A binder for this site on the bacterial enzyme dTDP-4-dehydrorhamnose 3,5-epimerase must hold on to a surface made mostly of loops. Exposed leucine, isoleucine and proline side chains need a nonpolar cover, the backbone beneath them needs hydrogen-bond partners, and the charged residues around them must stay solvated or paired. All structures and outcomes described here are computed rather than measured, and remain unverified predictions.

The target sequence is: MGQQLNITETAFAGVYLIESCRFSDERGFFSRWFCKETLQHVLAGSEIRQINHSVNLVKGVTRGLHFQYPPAAEYKLVRCIQGKVFDVVVDLRHGSLTLGQHLSFELNTQNNSMLLIPPGCAHGFQALEDNSQLLYLHTADYQPNYDGGCRVDDPSLKINWPLPIILLSERDASFPLLNKDFNGIVL

The starting design, a minibinder of 69 residues, is: GLKELSQDLIDFLKETFDYFKKKNAIVYEKKGRIAISVPKENFEEKKRYYEDYVRERGLDLDYVVERRD

In the starting model, the binder's first strand runs along the target's I165 to E170 segment, with V27 and E29 forming backbone hydrogen bonds while I26 and Y28 add side-chain packing. From the first helix, I10, L13, F17 and F20 cover a largely nonpolar patch around target V58, P164 and I166. Binder K14 forms a salt bridge with target D130, and binder K21 hydrogen-bonds to the backbone of target P162.

The Y28K form of the binder is predicted to grip the target far more tightly, and it becomes the working design. On the first strand, tyrosine lies against target L168 and A173, whereas lysine in this model keeps only A173; binder L13 also leaves target V58. These losses do not explain the gain, although a positive charge may suit a neighbourhood that includes the target's acidic D153.

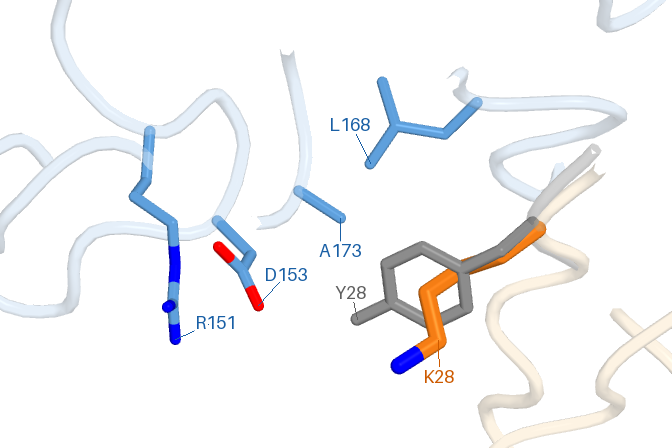
Y28K is shown with the old side chain in gray, the new one in orange, and target R151, D153, L168 and A173 in blue. Dashes in these pictures mark polar contacts in a single prediction; the text follows the consensus of the predictions, so the two can differ.

Grafting F17M onto the working design improves its predicted grip, and the mutation is kept. From the first helix, phenylalanine reaches target K59, L163, P164 and I166, while methionine meets just K59 and P164. A flexible nonpolar chain may settle against these loops more comfortably than a rigid ring, even with fewer partners.

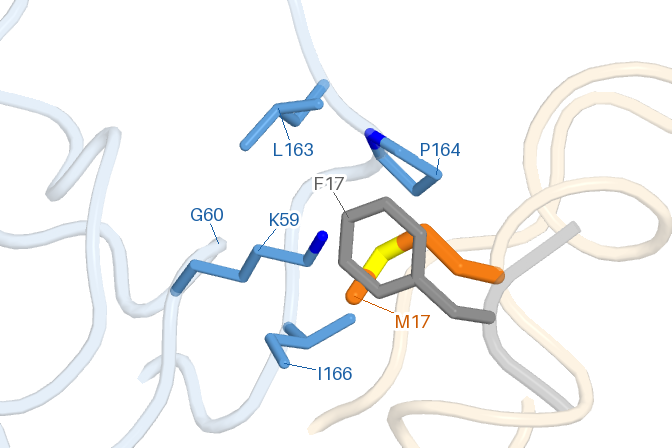
F17M is shown with target K59, L163, P164 and I166.

If L5N is engineered into this binder, the target is expected to find it a far looser partner, so leucine stays. Binder L5 sits in a loop and rests against target L57 and L167; with asparagine, the binder cannot be placed reliably. A polar amide is probably a poor substitute for hydrocarbon beside two leucines.

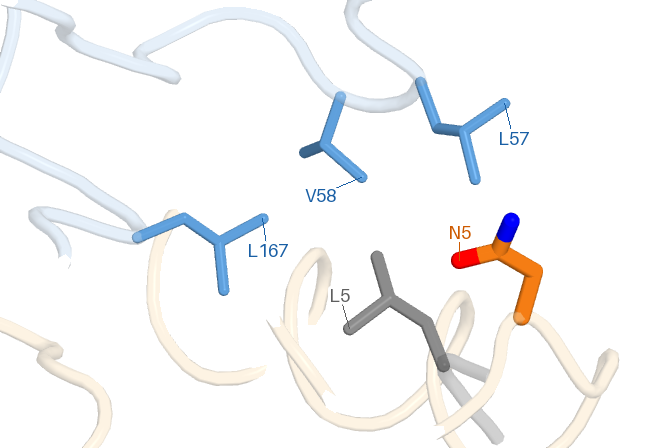
L5N is shown with target L57, V58 and L167.

Binding after L5Y+I26M is computed to be much weaker, and neither mutation is retained. Tyrosine keeps target L167 but loses L57, while methionine on the first strand touches target D153 and I165 just as isoleucine does. The lost leucine contact may matter, but the two effects cannot be separated.

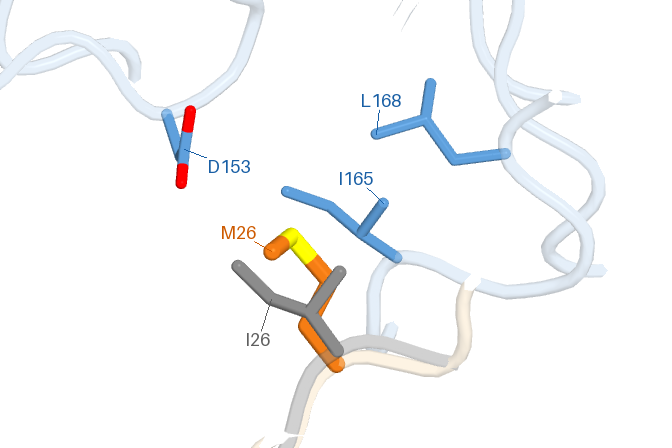
I26M is shown with target D153, I165 and L168.

The F20L form holds the target more tightly in the model and is carried forward. The smaller helix residue keeps target P164 and gives up I166. Next door, binder K21 gains a hydrogen bond to the backbone of target W161 and packing against L163, although binder E29 loses its backbone bond to target E170. Removing the ring plausibly lets the helix seat better.

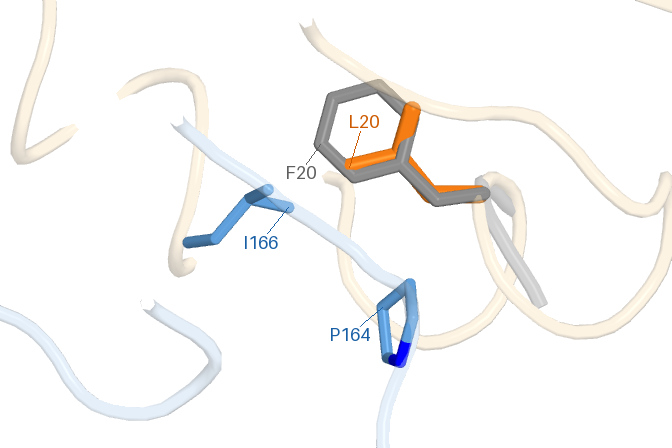
F20L is shown with target P164 and I166.

Adding L20Y+R68E to the working design greatly loosens its predicted grip, and the pair is dropped. Beforehand, binder L20 lies against target P164, and R68 on the third strand grazes target D153; afterwards, no dependable bound arrangement emerges. Tyrosine may crowd the proline, or glutamate may repel the aspartate, but neither cause is isolated.

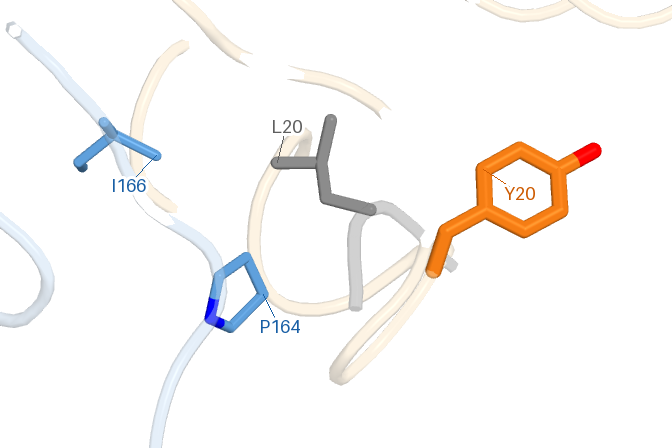
L20Y is shown with target P164 and I166.

With M17H built in, the target is expected to find the binder a looser partner, so methionine remains. Histidine keeps target P164 but trades K59 for L163. Elsewhere, binder L5 loses target L167 and binder K21 loses target L163, while binder K30 gains a salt bridge to target E170. Like phenylalanine, histidine fares worse than methionine, suggesting that this position prefers a pliable chain to a ring.

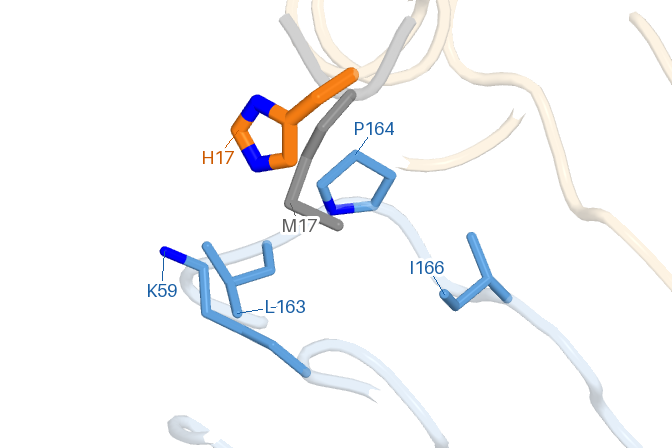
M17H is shown with target K59, L163, P164 and I166.

Predicted binding after K31H is about the same, and the working design keeps its lysine. This loop residue only brushes target E170, and histidine finds no lasting partner, so there is probably little side-chain interaction to lose. New contacts from binder E29 to target L167 and from binder K30 to target E170 bring no evident net benefit.

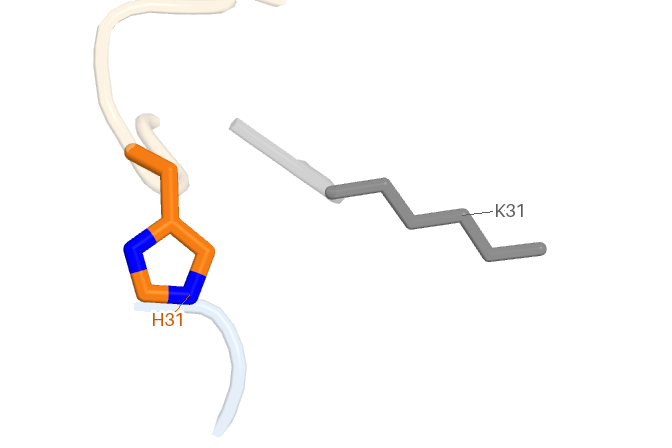
K31H is shown with the old binder laid onto the new pose and no target residue close enough to draw.

The K14H form is modelled to grip about as tightly as the working design and is not adopted. The helix's salt bridge to target D130 becomes a hydrogen bond, while binder L13 regains target V58 and binder K30 pairs with target E170. Either a hydrogen bond suffices here or the added contacts offset the loss.

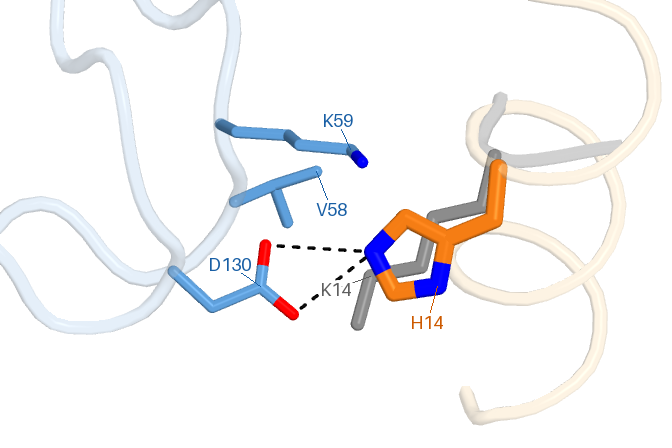
K14H is shown with target V58, K59 and D130.

Introducing I26F sharply loosens the computed grip, and isoleucine is retained. Both residues lie against target D153 and I165, so the contacts alone do not explain the drop. Isoleucine branches at its beta carbon, which favours strand geometry, and that compact shape may matter beside the backbone bonds of binder V27.

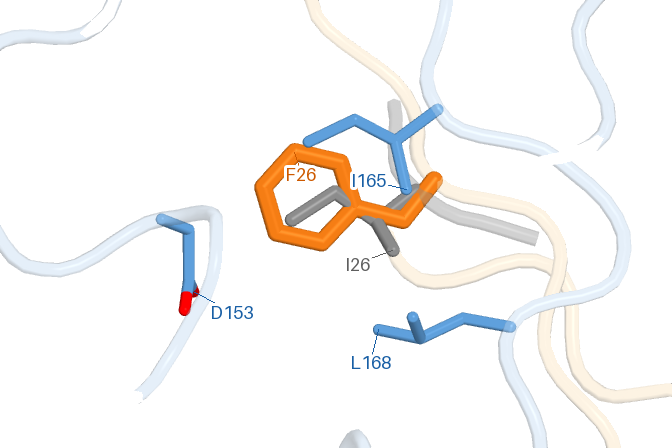
I26F is shown with target D153, I165 and L168.

If the binder carries I26Q+R68G, the target is predicted to find it a much looser partner, and both mutations are discarded. Glutamine hydrogen-bonds to target D153 and still meets I165, but glycine loses the arginine's faint contact with D153, and binder K21 leaves target L163. The result fits a preference for isoleucine, though glycine could also destabilise the third strand.

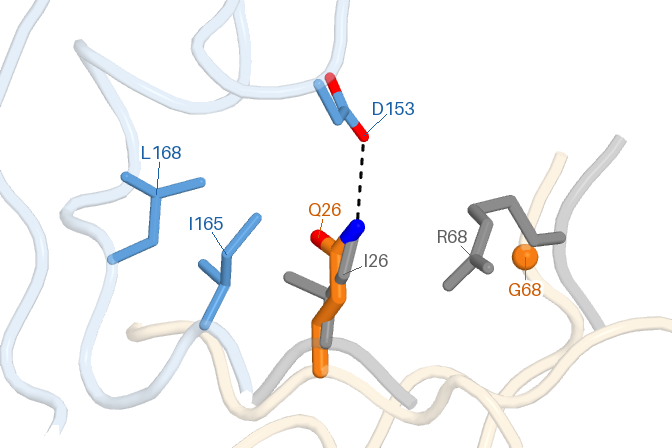
I26Q+R68G is shown with target D153, I165 and L168.

Binding after E4Y+T16N is predicted to be stronger, and both mutations join the working design. Neither loop position 4 nor helix position 16 touches the target steadily, before or after. The one new interaction is a hydrogen bond from the backbone of binder K31 to target E170. The benefit is presumably indirect and cannot be assigned to either mutation alone.

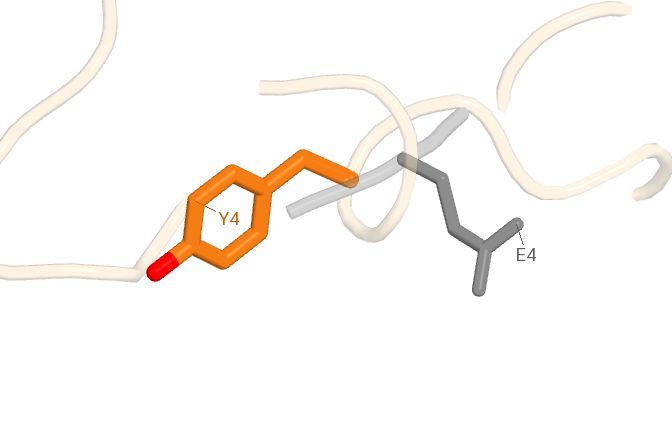
E4Y is shown with the old binder laid onto the new pose and no target residue near enough to draw.

Grafting A25H+I34A onto the working design weakens its modelled hold, so the pair is set aside. Loop position 25 skims target P164 and I165 with either side chain. On the second strand, alanine loses the isoleucine's marginal contact with target L167, and binder L5 comes away from target L57. Binder I34 may help support the binding face, although the histidine could equally be responsible.

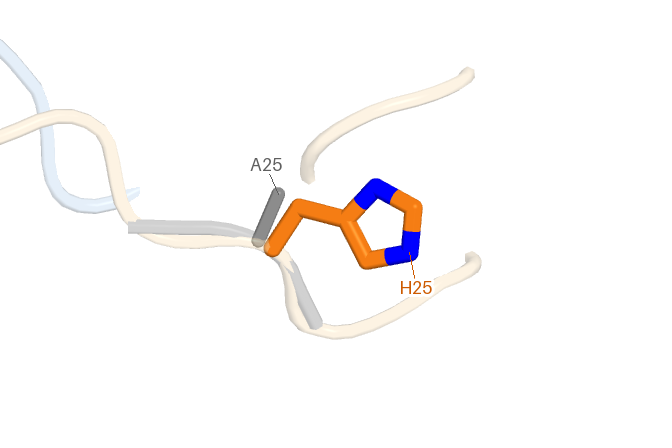
A25H is shown with no target residue close enough to draw.

With E29P in place, the target is expected to find the binder a far looser partner, and glutamate stays. Binder E29 pairs its backbone with target L168 and rests against S169. Proline touches L168 and E170 but has no amide hydrogen to donate, and the pairing disappears, a likely cause of the decline. Binder K28 also loses its packing against target L168, present in the working design, and K31 loses its bond to target E170. A new contact between binder L2 and target L167 does not compensate.

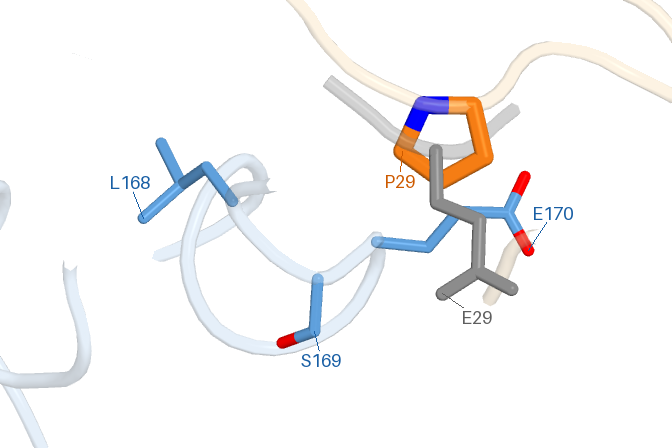
E29P is shown with target L168, S169 and E170.

Computed binding after E29D is much weaker, leaving the working design unchanged. Where glutamate supports the backbone bond to target L168, aspartate yields no trustworthy model of the complex despite its identical charge. Aspartate, like proline, is a poor strand former, so both results suggest that backbone conformation matters here.

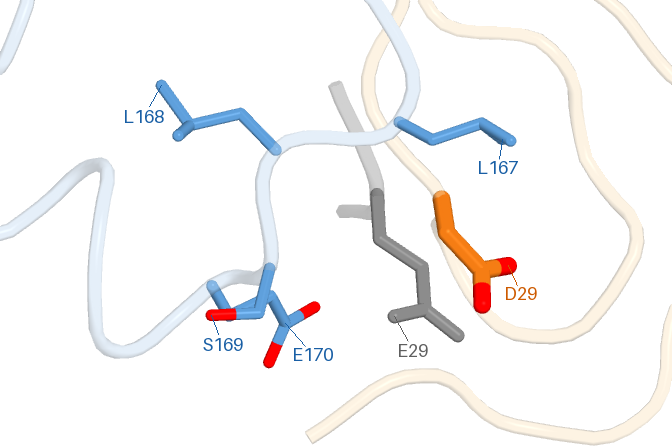
E29D is shown with target L167, L168, S169 and E170.

The best design overall carries E4Y+T16N+F17M+F20L+Y28K, has a confidently modelled interface, and is predicted to bind far better than the starting design. Its sequence is: GLKYLSQDLIDFLKENMDYLKKKNAIVKEKKGRIAISVPKENFEEKKRYYEDYVRERGLDLDYVVERRD

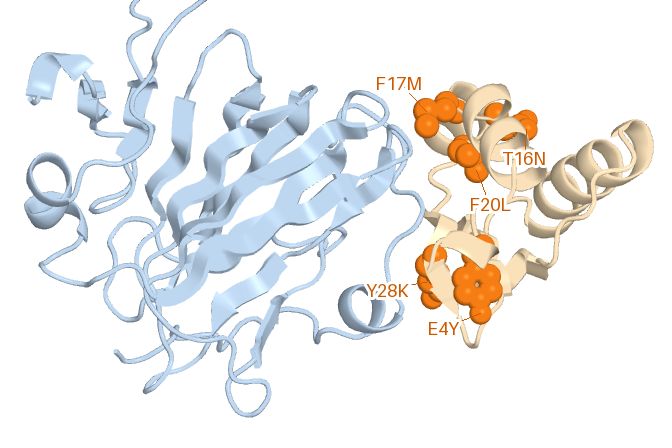
The final complex is shown with the target in pale blue, the binder in pale orange, and the side chains that differ from the start as orange spheres.

The predictions favour a binder that pairs a strand with the target's I165 to L168 backbone through V27 and E29, with the backbone of K31 reaching target E170. Along that strand, they prefer compact, branched isoleucine at 26, lysine over tyrosine at 28, and glutamate at 29. Beside it, they favour nonpolar side chains without rings: L5 against target L57 and L167, and M17 and L20 around target P164. Binder I10, L13 and K21, which are never varied, complete this face, while position 14 accepts either lysine or histidine as a partner for target D130.

The predictions argue against a small polar residue at binder position 5, rings at 17, 20 and 26, and proline or aspartate at 29. Extra contacts alone are a poor guide, since the model appears to reward an intact strand and side chains that fit without crowding.